Q: How does a small protein grip a site that combines a strand's backbone hydrogen-bonding groups, hydrophobic patches and charges of both signs? The target is GTP cyclohydrolase 1 from the Terrabacteria group.

Target sequence: MLSKECKVVVADAVAHILRAVGEDPEREGLRETPARVARMYDEILAGYTVDPVALLNNALFDVDYREMVVVGDIDFWSMCEHHLLPIVGKADVGYIPRDKVVGLSKIPRVVDAFARRLQVQERMTRQIAELLWDLIDPLGVGVVIRATHMCTSMRGALKSNAHMRTAYLMGTFLSDPKSRDEFLNSIEGPSRLS

Starting minibinder: RKVRRDGNILVFEAPPDENLRQMTMEFENEDGSLLVAALEDKDDKIVEIASSDEDPEFTEDLKEKFIGKTAEELHLYLINN

Computed backbone of the complex, before any changes:
């Protein structure tokens, strides 16, 4: 994503931040920090270089069954666009095929493609669901994200000392309680660890 | 439209409509949780709002401010207020 010229700009900006907070970017512990941060952004923002449409279009298969497909407990790391701090969470993705499925290994890659960007949790939830809806043409889609935000907790009466959950429901997951309950039950487990 | 709670989500009861989708947000803290559901059209514009808040004026205020807006705008408002 970042060119060499852009990495120099980022590293310079980090050095300015260090000076502004009263630190010395030339001291031994910080000398390499600006360059290290610039390289880190290549990793954590790599999603901007990925075309999610291309990921899925290369892996669509015709099927004649309509059993729900669920890929759950997908780890992701993202960055909150409000403060540029980490979002850490899990995604659960489900759909009911009409006449196509996607290779199961592609679902985590799609989640990663959207997660490795500056994000807002509900936008990420929607982006995953809408991509599947548009490309697979399923009978229904559901995406649930549970995440912890390292930025400041929500202001006012709300505090984030646990998880924020978002769910985006399309098609039969919205209109059919049986399909929705099946999906929600399949992603609810006694020990949902990374 | 009527609203029901299915576990940790609020869901609008609606007939099948491929042009409708729903975003549900849960904000959990030590005192409990707030659920907010936004029914959206295919252009990501909010057409209905429901919440688990006990004060009906809370939900009506959200409707006045955010019908025709996006769930991202609603989310930002909720975390700042």
């Amino acid at each position: 994503m970042l060119s060499k010229e852009c990495k120099v700009v980022v590293a310079d900006a980090v050095a300015h931040i260090l000076r502004a907070v009263g630190e010395d970017p030339e001291r031994e512990g910080l000398r390499e920090t600006p360059a290290r941060v610039a390289r880190m952004y290549d990793e954590i923002l790599a999603g901007y270089t990925v075309d999610p449409v291309a990921l899925l279009n290369n892996a669509l298969f015709d099927v004649d069954y309509r059993e729900m497909v669920v890929v759950g407990d997908i780890d992701f790391w993202s960055m909150c666009e409000h403060h540029l701090l980490p979002i850490v969470g899990k995604a659960d993705v489900g759909y009911i095929p009409r006449d196509k499925v996607v290779g199961l290994s592609k679902i985590p890659r799609v989640v990663d493609a959207f997660a490795r960007r500056l994000q807002v949790q509900e936008r990420m939830t929607r982006q995953i669901a809408e991509l599947l809806w548009d490309l697979i043409d399923p009978l229904g889609v559901g995406v649930v994200i549970r995440a912890t935000h390292m930025c400041t907790s929500m202001r006012g009466a709300l505090k984030s000392n646990a998880h924020m959950r978002t769910a985006y429901l399309m098609g039969t997951f919205l209109s059919d309680p049986k399909s929705r309950d099946e999906f929600l039950n399949s992603i609810e487990g006694p020990s949902r660890l990374s | 439209r009527k609203v029901r709670r299915d576990g940790n989500i609020l869901v609008f009861e609606a007939p099948p409509d491929e042009n409708l989708r729903q975003m549900t947000m849960e904000f959990e803290n030590e005192d409990g949780s707030l659920l907010v559901a936004a029914l959206e059209d295919k252009d990501d514009k909010i057409v209905e709002i429901a919440s688990s808040d006990e004060d009906p004026e809370f939900t009506e205020d959200l409707k006045e401010k955010f019908i025709g807006k996006t769930a991202e705008e609603l989310h930002l408002y909720l975390i700042n207020n």

A: In principle, it pairs backbone groups, covers nonpolar surface and complements the charges. Every structure and binding effect discussed here is a model's prediction, not an experimental finding.

Q: With the starting binder as the template, what do R21→V, T24→F and E72→D do?

A: The mutant is predicted to bind far worse. In the template, strand 3 residue R21 forms a salt bridge with target E130, T24 pairs with target A167's backbone, and E72 on helix 2 bridges target R123 and R126. Valine has no charge and aspartate less reach, which may matter, but no reliable pose emerges.

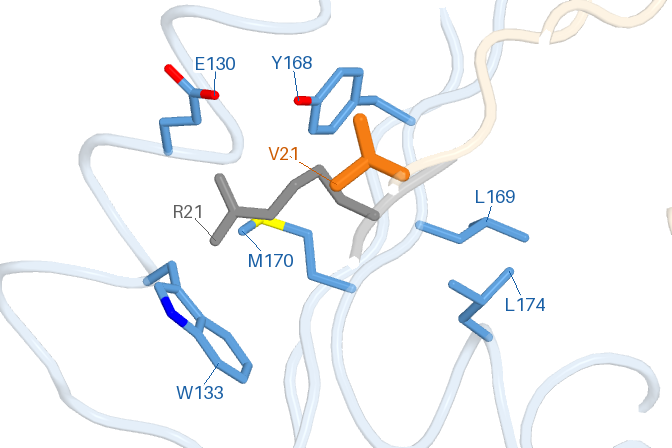
R21→V near target E130 and Y168, with the old side chain gray, the new orange and target residues blue. In every panel, a dashed line is a polar contact in that particular model; the discussion ignores those that don't recur across predictions.

Q: What about M25→G, E72→K and L78→M?

A: Predicted affinity is much lower. Glycine gives up strand 3's packing against target T166, and M78 makes no lasting contact. K72 finds target E81 but loses both arginine salt bridges and faces target R123, probably a poor exchange.

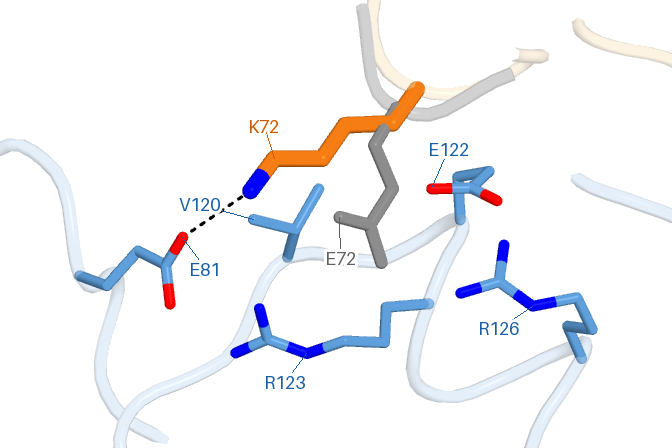
E72→K beside target E81, R123 and R126.

Q: And D6→W, N8→E and T24→L?

A: Together they are predicted to be strongly deleterious. On strand 1, W6 trades a salt bridge with target R180 for packing against target L184 and E188. Loop residue 8 loosens from target R165, while L24 keeps its backbone bond. The added packing apparently cannot repay the losses.

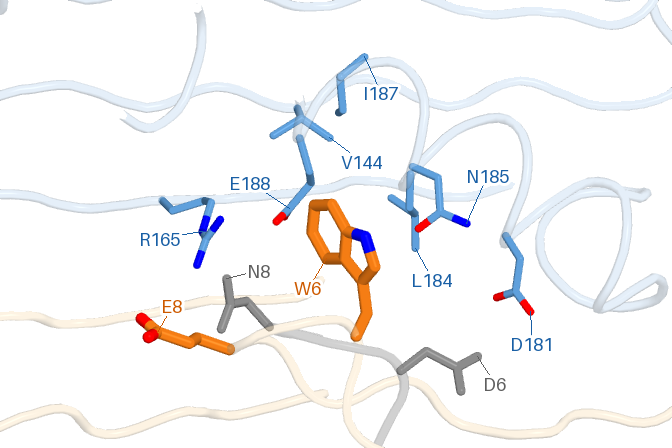
D6→W and N8→E near target R165, L184 and E188.

Q: How do D6→L, A14→L and L39→P fare?

A: They are predicted to be very damaging, with no dependable pose. Leucine cannot form D6's salt bridge. A14 and L39 only graze the target, but proline may disrupt the binder's strand 4.

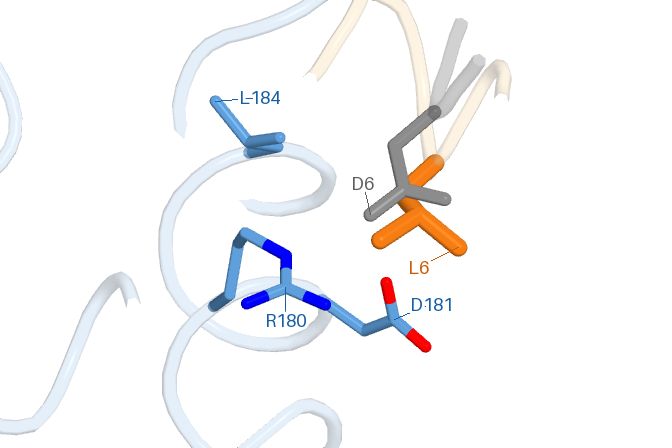
D6→L beside target R180, D181 and L184.

Q: What follows from E18→D and E28→Q?

A: The pair is predicted to be neutral, so the template stays. Loop residue D18 settles against target W133, while position 28 on strand 3 remains marginal.

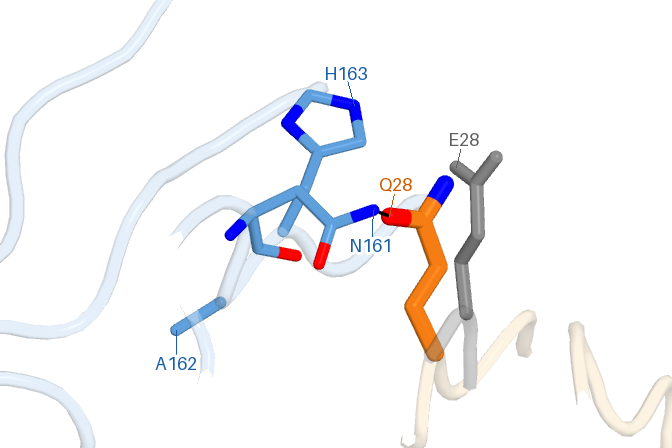
E28→Q near target N161, A162 and H163.

Q: And Q22→S with N29→T?

A: This mutant is predicted to bind better and becomes the template. On strand 3, S22 keeps the backbone bond to target L169 and contact with target L174; loop position 29 stays peripheral. Elsewhere, N8 gains a hydrogen bond to target R165 and M25 meets target E122, so the benefit may be indirect.

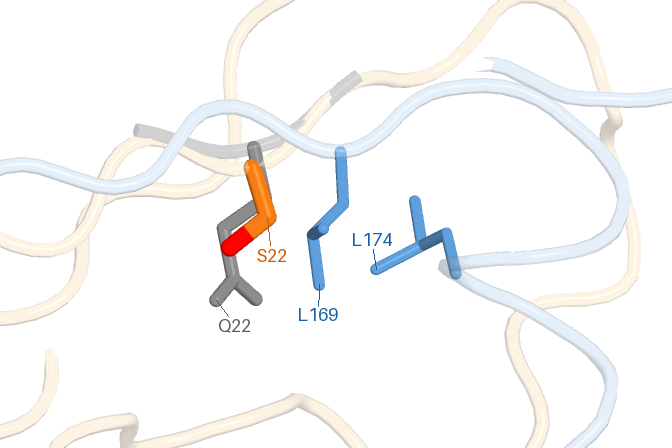
Q22→S beside target L169 and L174.

Q: What do E40→W and H75→F do?

A: Predicted affinity is lower. Strand 4's position 40 swaps a salt bridge with target R126 for packing against target Y168. On helix 2, F75 still touches target E122 but loses histidine's hydrogen bond to it and contact with target M164. Either substitution could be responsible.

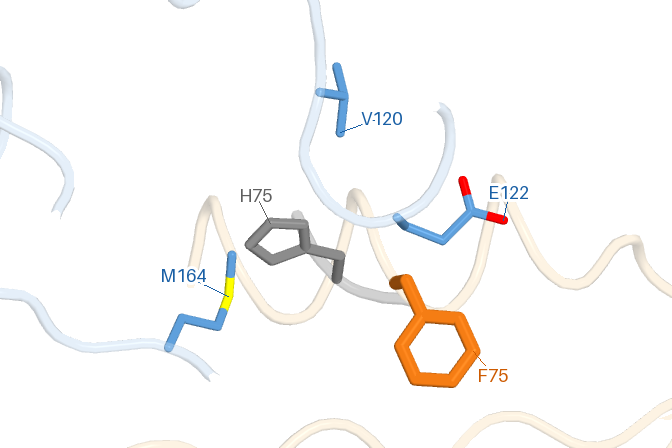
H75→F near target E122 and M164.

Q: What about S22→M, E30→W and D44→W?

A: The mutant is predicted to bind much worse. M22 adds packing against target L169, loop residue W30 meets target S160, and W44 on strand 5 replaces a salt bridge to target R126 with a hydrogen bond to target E130. The extra bulk may unsettle the fit, as N8 loses its bond to target R165.

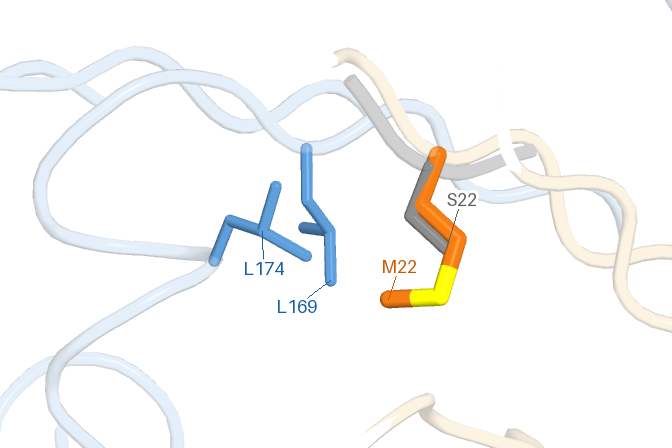
S22→M beside target L169 and L174.

Q: And D6→E, D44→R and H75→E?

A: These are predicted to be advantageous, and all enter the template. E6 preserves the salt bridge with target R180. E75 hydrogen-bonds to target E122's backbone and retains contact with target M164. Yet E75 faces that glutamate's like charge, as R44 does target R126's, so the contacts do not readily explain the gain.

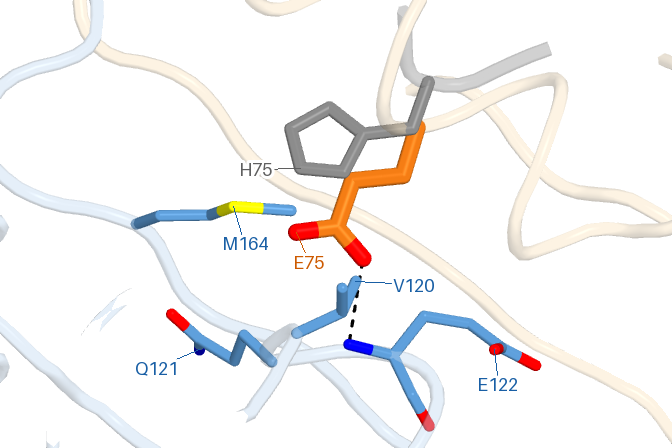
H75→E near target Q121, E122 and M164.

Q: How about E18→K, R44→T and E75→K?

A: Predicted affinity is far lower. The pose shifts, K18 has no stable partner, and T44 only brushes the target. K75 keeps target M164 but loses the bond to target E122's backbone, perhaps because lysine's charged tip cannot accept hydrogen bonds.

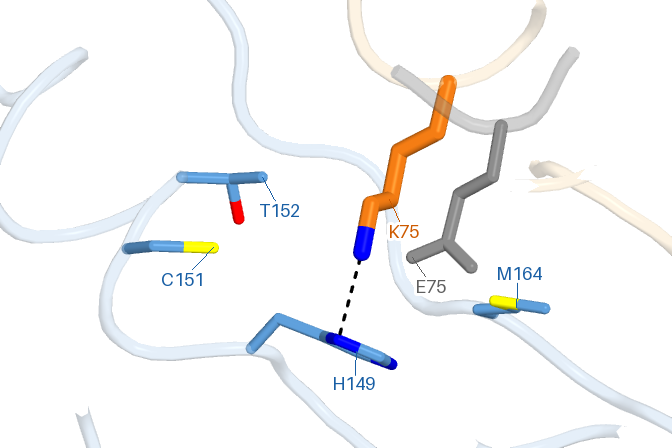
E75→K near target H149 and M164, with the old binder laid onto the new pose.

Q: What do E18→M and E40→L change?

A: They are predicted to be tolerated, without gain, and are not kept. M18 rests against target G171, while L40 touches target Y168 and removes a like charge near target E122.

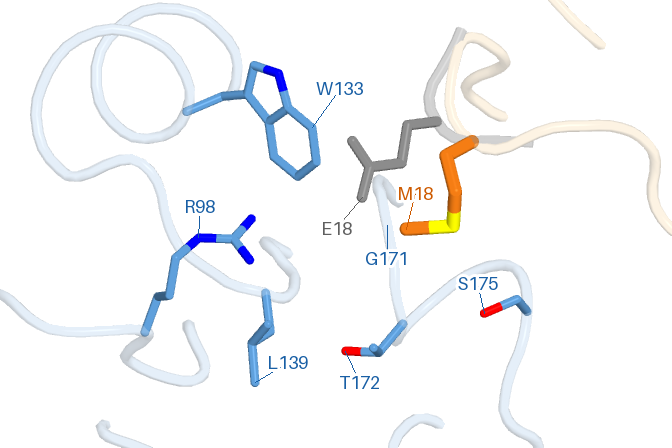
E18→M near target R98, W133 and G171.

Q: And M25→K with E40→G?

A: This mutant is predicted to bind far worse and cannot be placed reliably. Lysine brings charge where methionine lies against target M164, and glycine may weaken strand 4; both explanations are tentative.

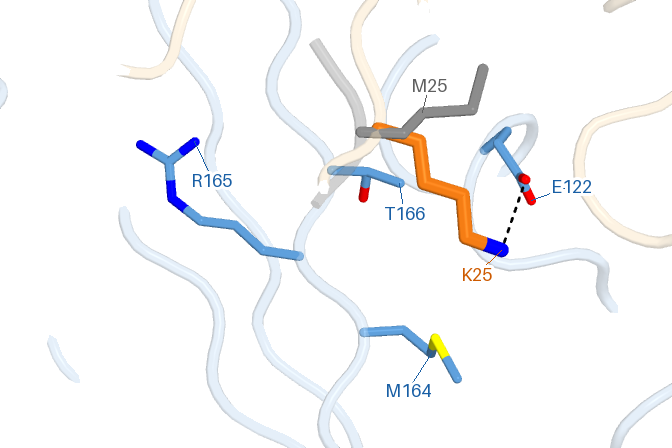
M25→K beside target E122, M164 and T166.

Q: What about E40→I, L76→F and I79→M?

A: The combination is predicted to be beneficial and becomes the template. On helix 2, F76 maintains packing against target H82, and M79 reaches target H149 where isoleucine has no steady partner. I40 removes a like charge near target E122, but so does leucine in the neutral mutant, hinting that the helix substitutions contribute.

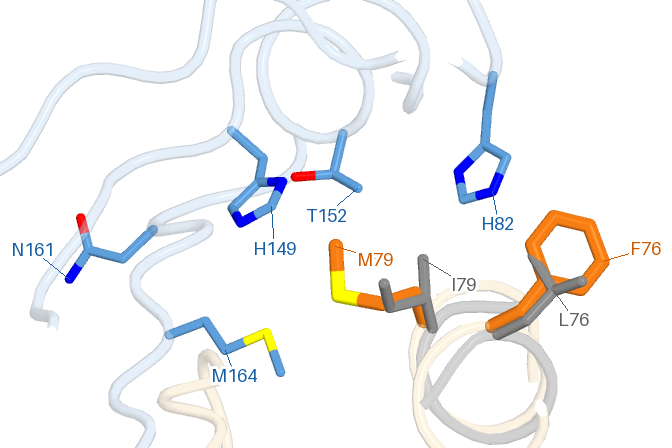
I79→M and L76→F near target H82 and H149.

Q: How do I9→L, M23→I and M25→R fare?

A: They are predicted to be highly deleterious. Strand 2's position 9 leaves target R180 for target R165 and A167, and I23 loses target T125 and T166. R25 gains a salt bridge with target E122, but partly burying its charge may be costly.

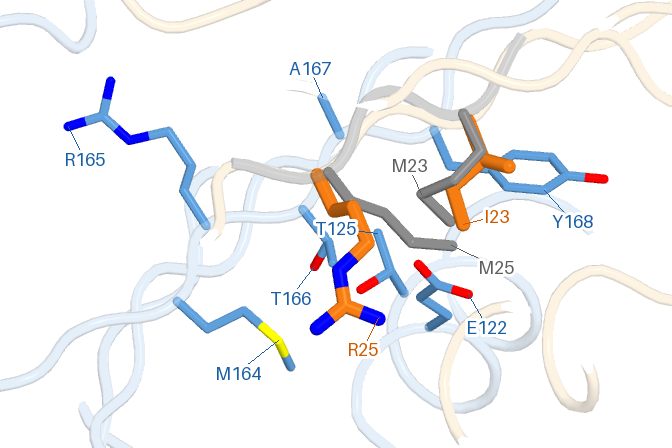
M23→I and M25→R near target E122, T125, M164 and Y168.

Q: And R21→A, L39→M and E72→I?

A: The mutant is predicted to bind worse. A21 loses the salt bridge with target E130, and I72 those with target R123 and R126. M39 meets target L174 and R44 picks up target E130, possibly softening the loss.

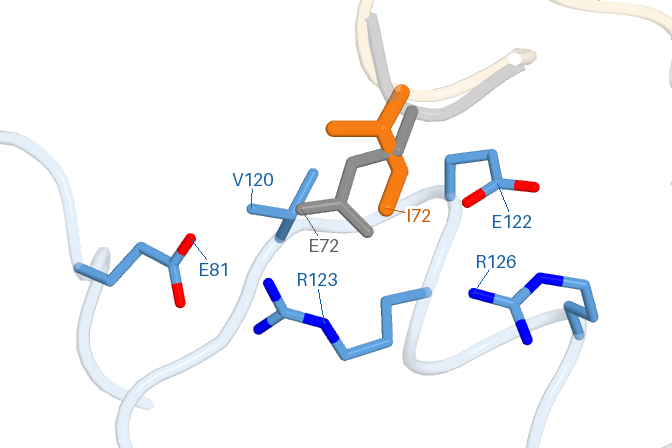
E72→I beside target V120, R123 and R126.

Q: What do R21→K and F27→D do?

A: Predicted affinity is much lower, with no trustworthy pose. Lysine keeps the charge but lacks arginine's flat, multiply bonding tip. Aspartate puts a charge where strand 3's phenyl ring covers target M164, plausibly the harsher change.

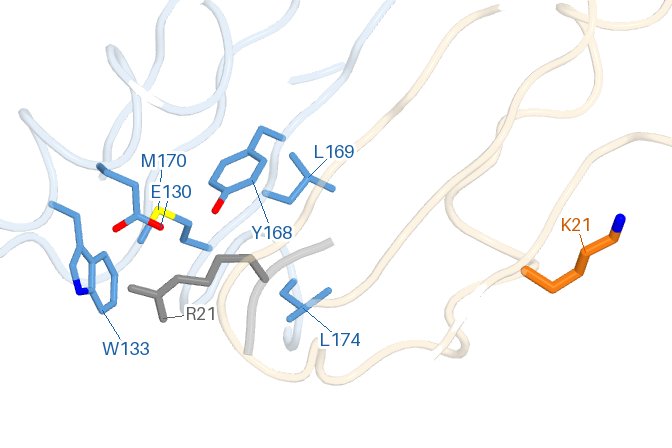
R21→K near target E130 and Y168, with the mutant laid onto the template's pose.

Q: Which design comes out best overall?

A: The template carrying D6→E, Q22→S, N29→T, E40→I, D44→R, H75→E, L76→F and I79→M. It is predicted to bind far better than the start, with a confidently modelled interface.

Its sequence: RKVRREGNILVFEAPPDENLRSMTMEFETEDGSLLVAALIDKDRKIVEIASSDEDPEFTEDLKEKFIGKTAEELEFYLMNN

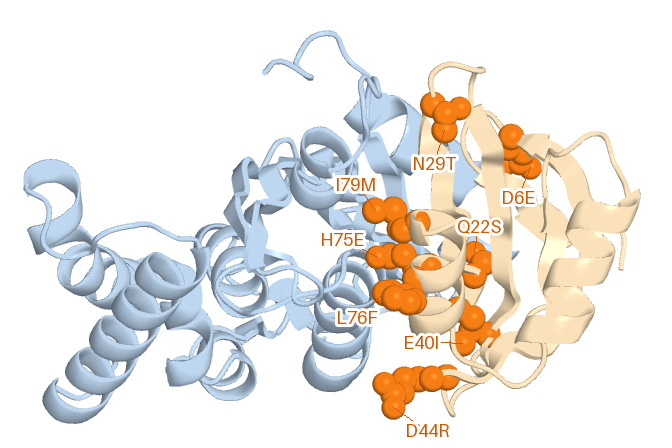
The final complex, with the target pale blue, the binder pale orange and side chains that differ from the start as orange spheres.

Q: What does this target want from a binder?

A: The predictions favor a strand whose positions 22, 24 and 26 pair with the backbone of target L169, A167 and R165. Alternating with them, hydrophobic M23, M25 and F27 cover the surface around target Y168 and M164.

Around that core, they favor arginine at 21 for target E130, an acid at 6 for target R180, and glutamate at 72 for target R123 and R126. Helix 2 also suits a hydrogen-bonding side chain at 75 and large nonpolar ones at 76 and 79, facing the target's histidines.

Since substitutions always come in groups, each preference is an inference. The predictions argue against removing those salt bridges, charging positions 25 or 27, introducing tryptophans around the rim, or putting glycine or proline into the strands.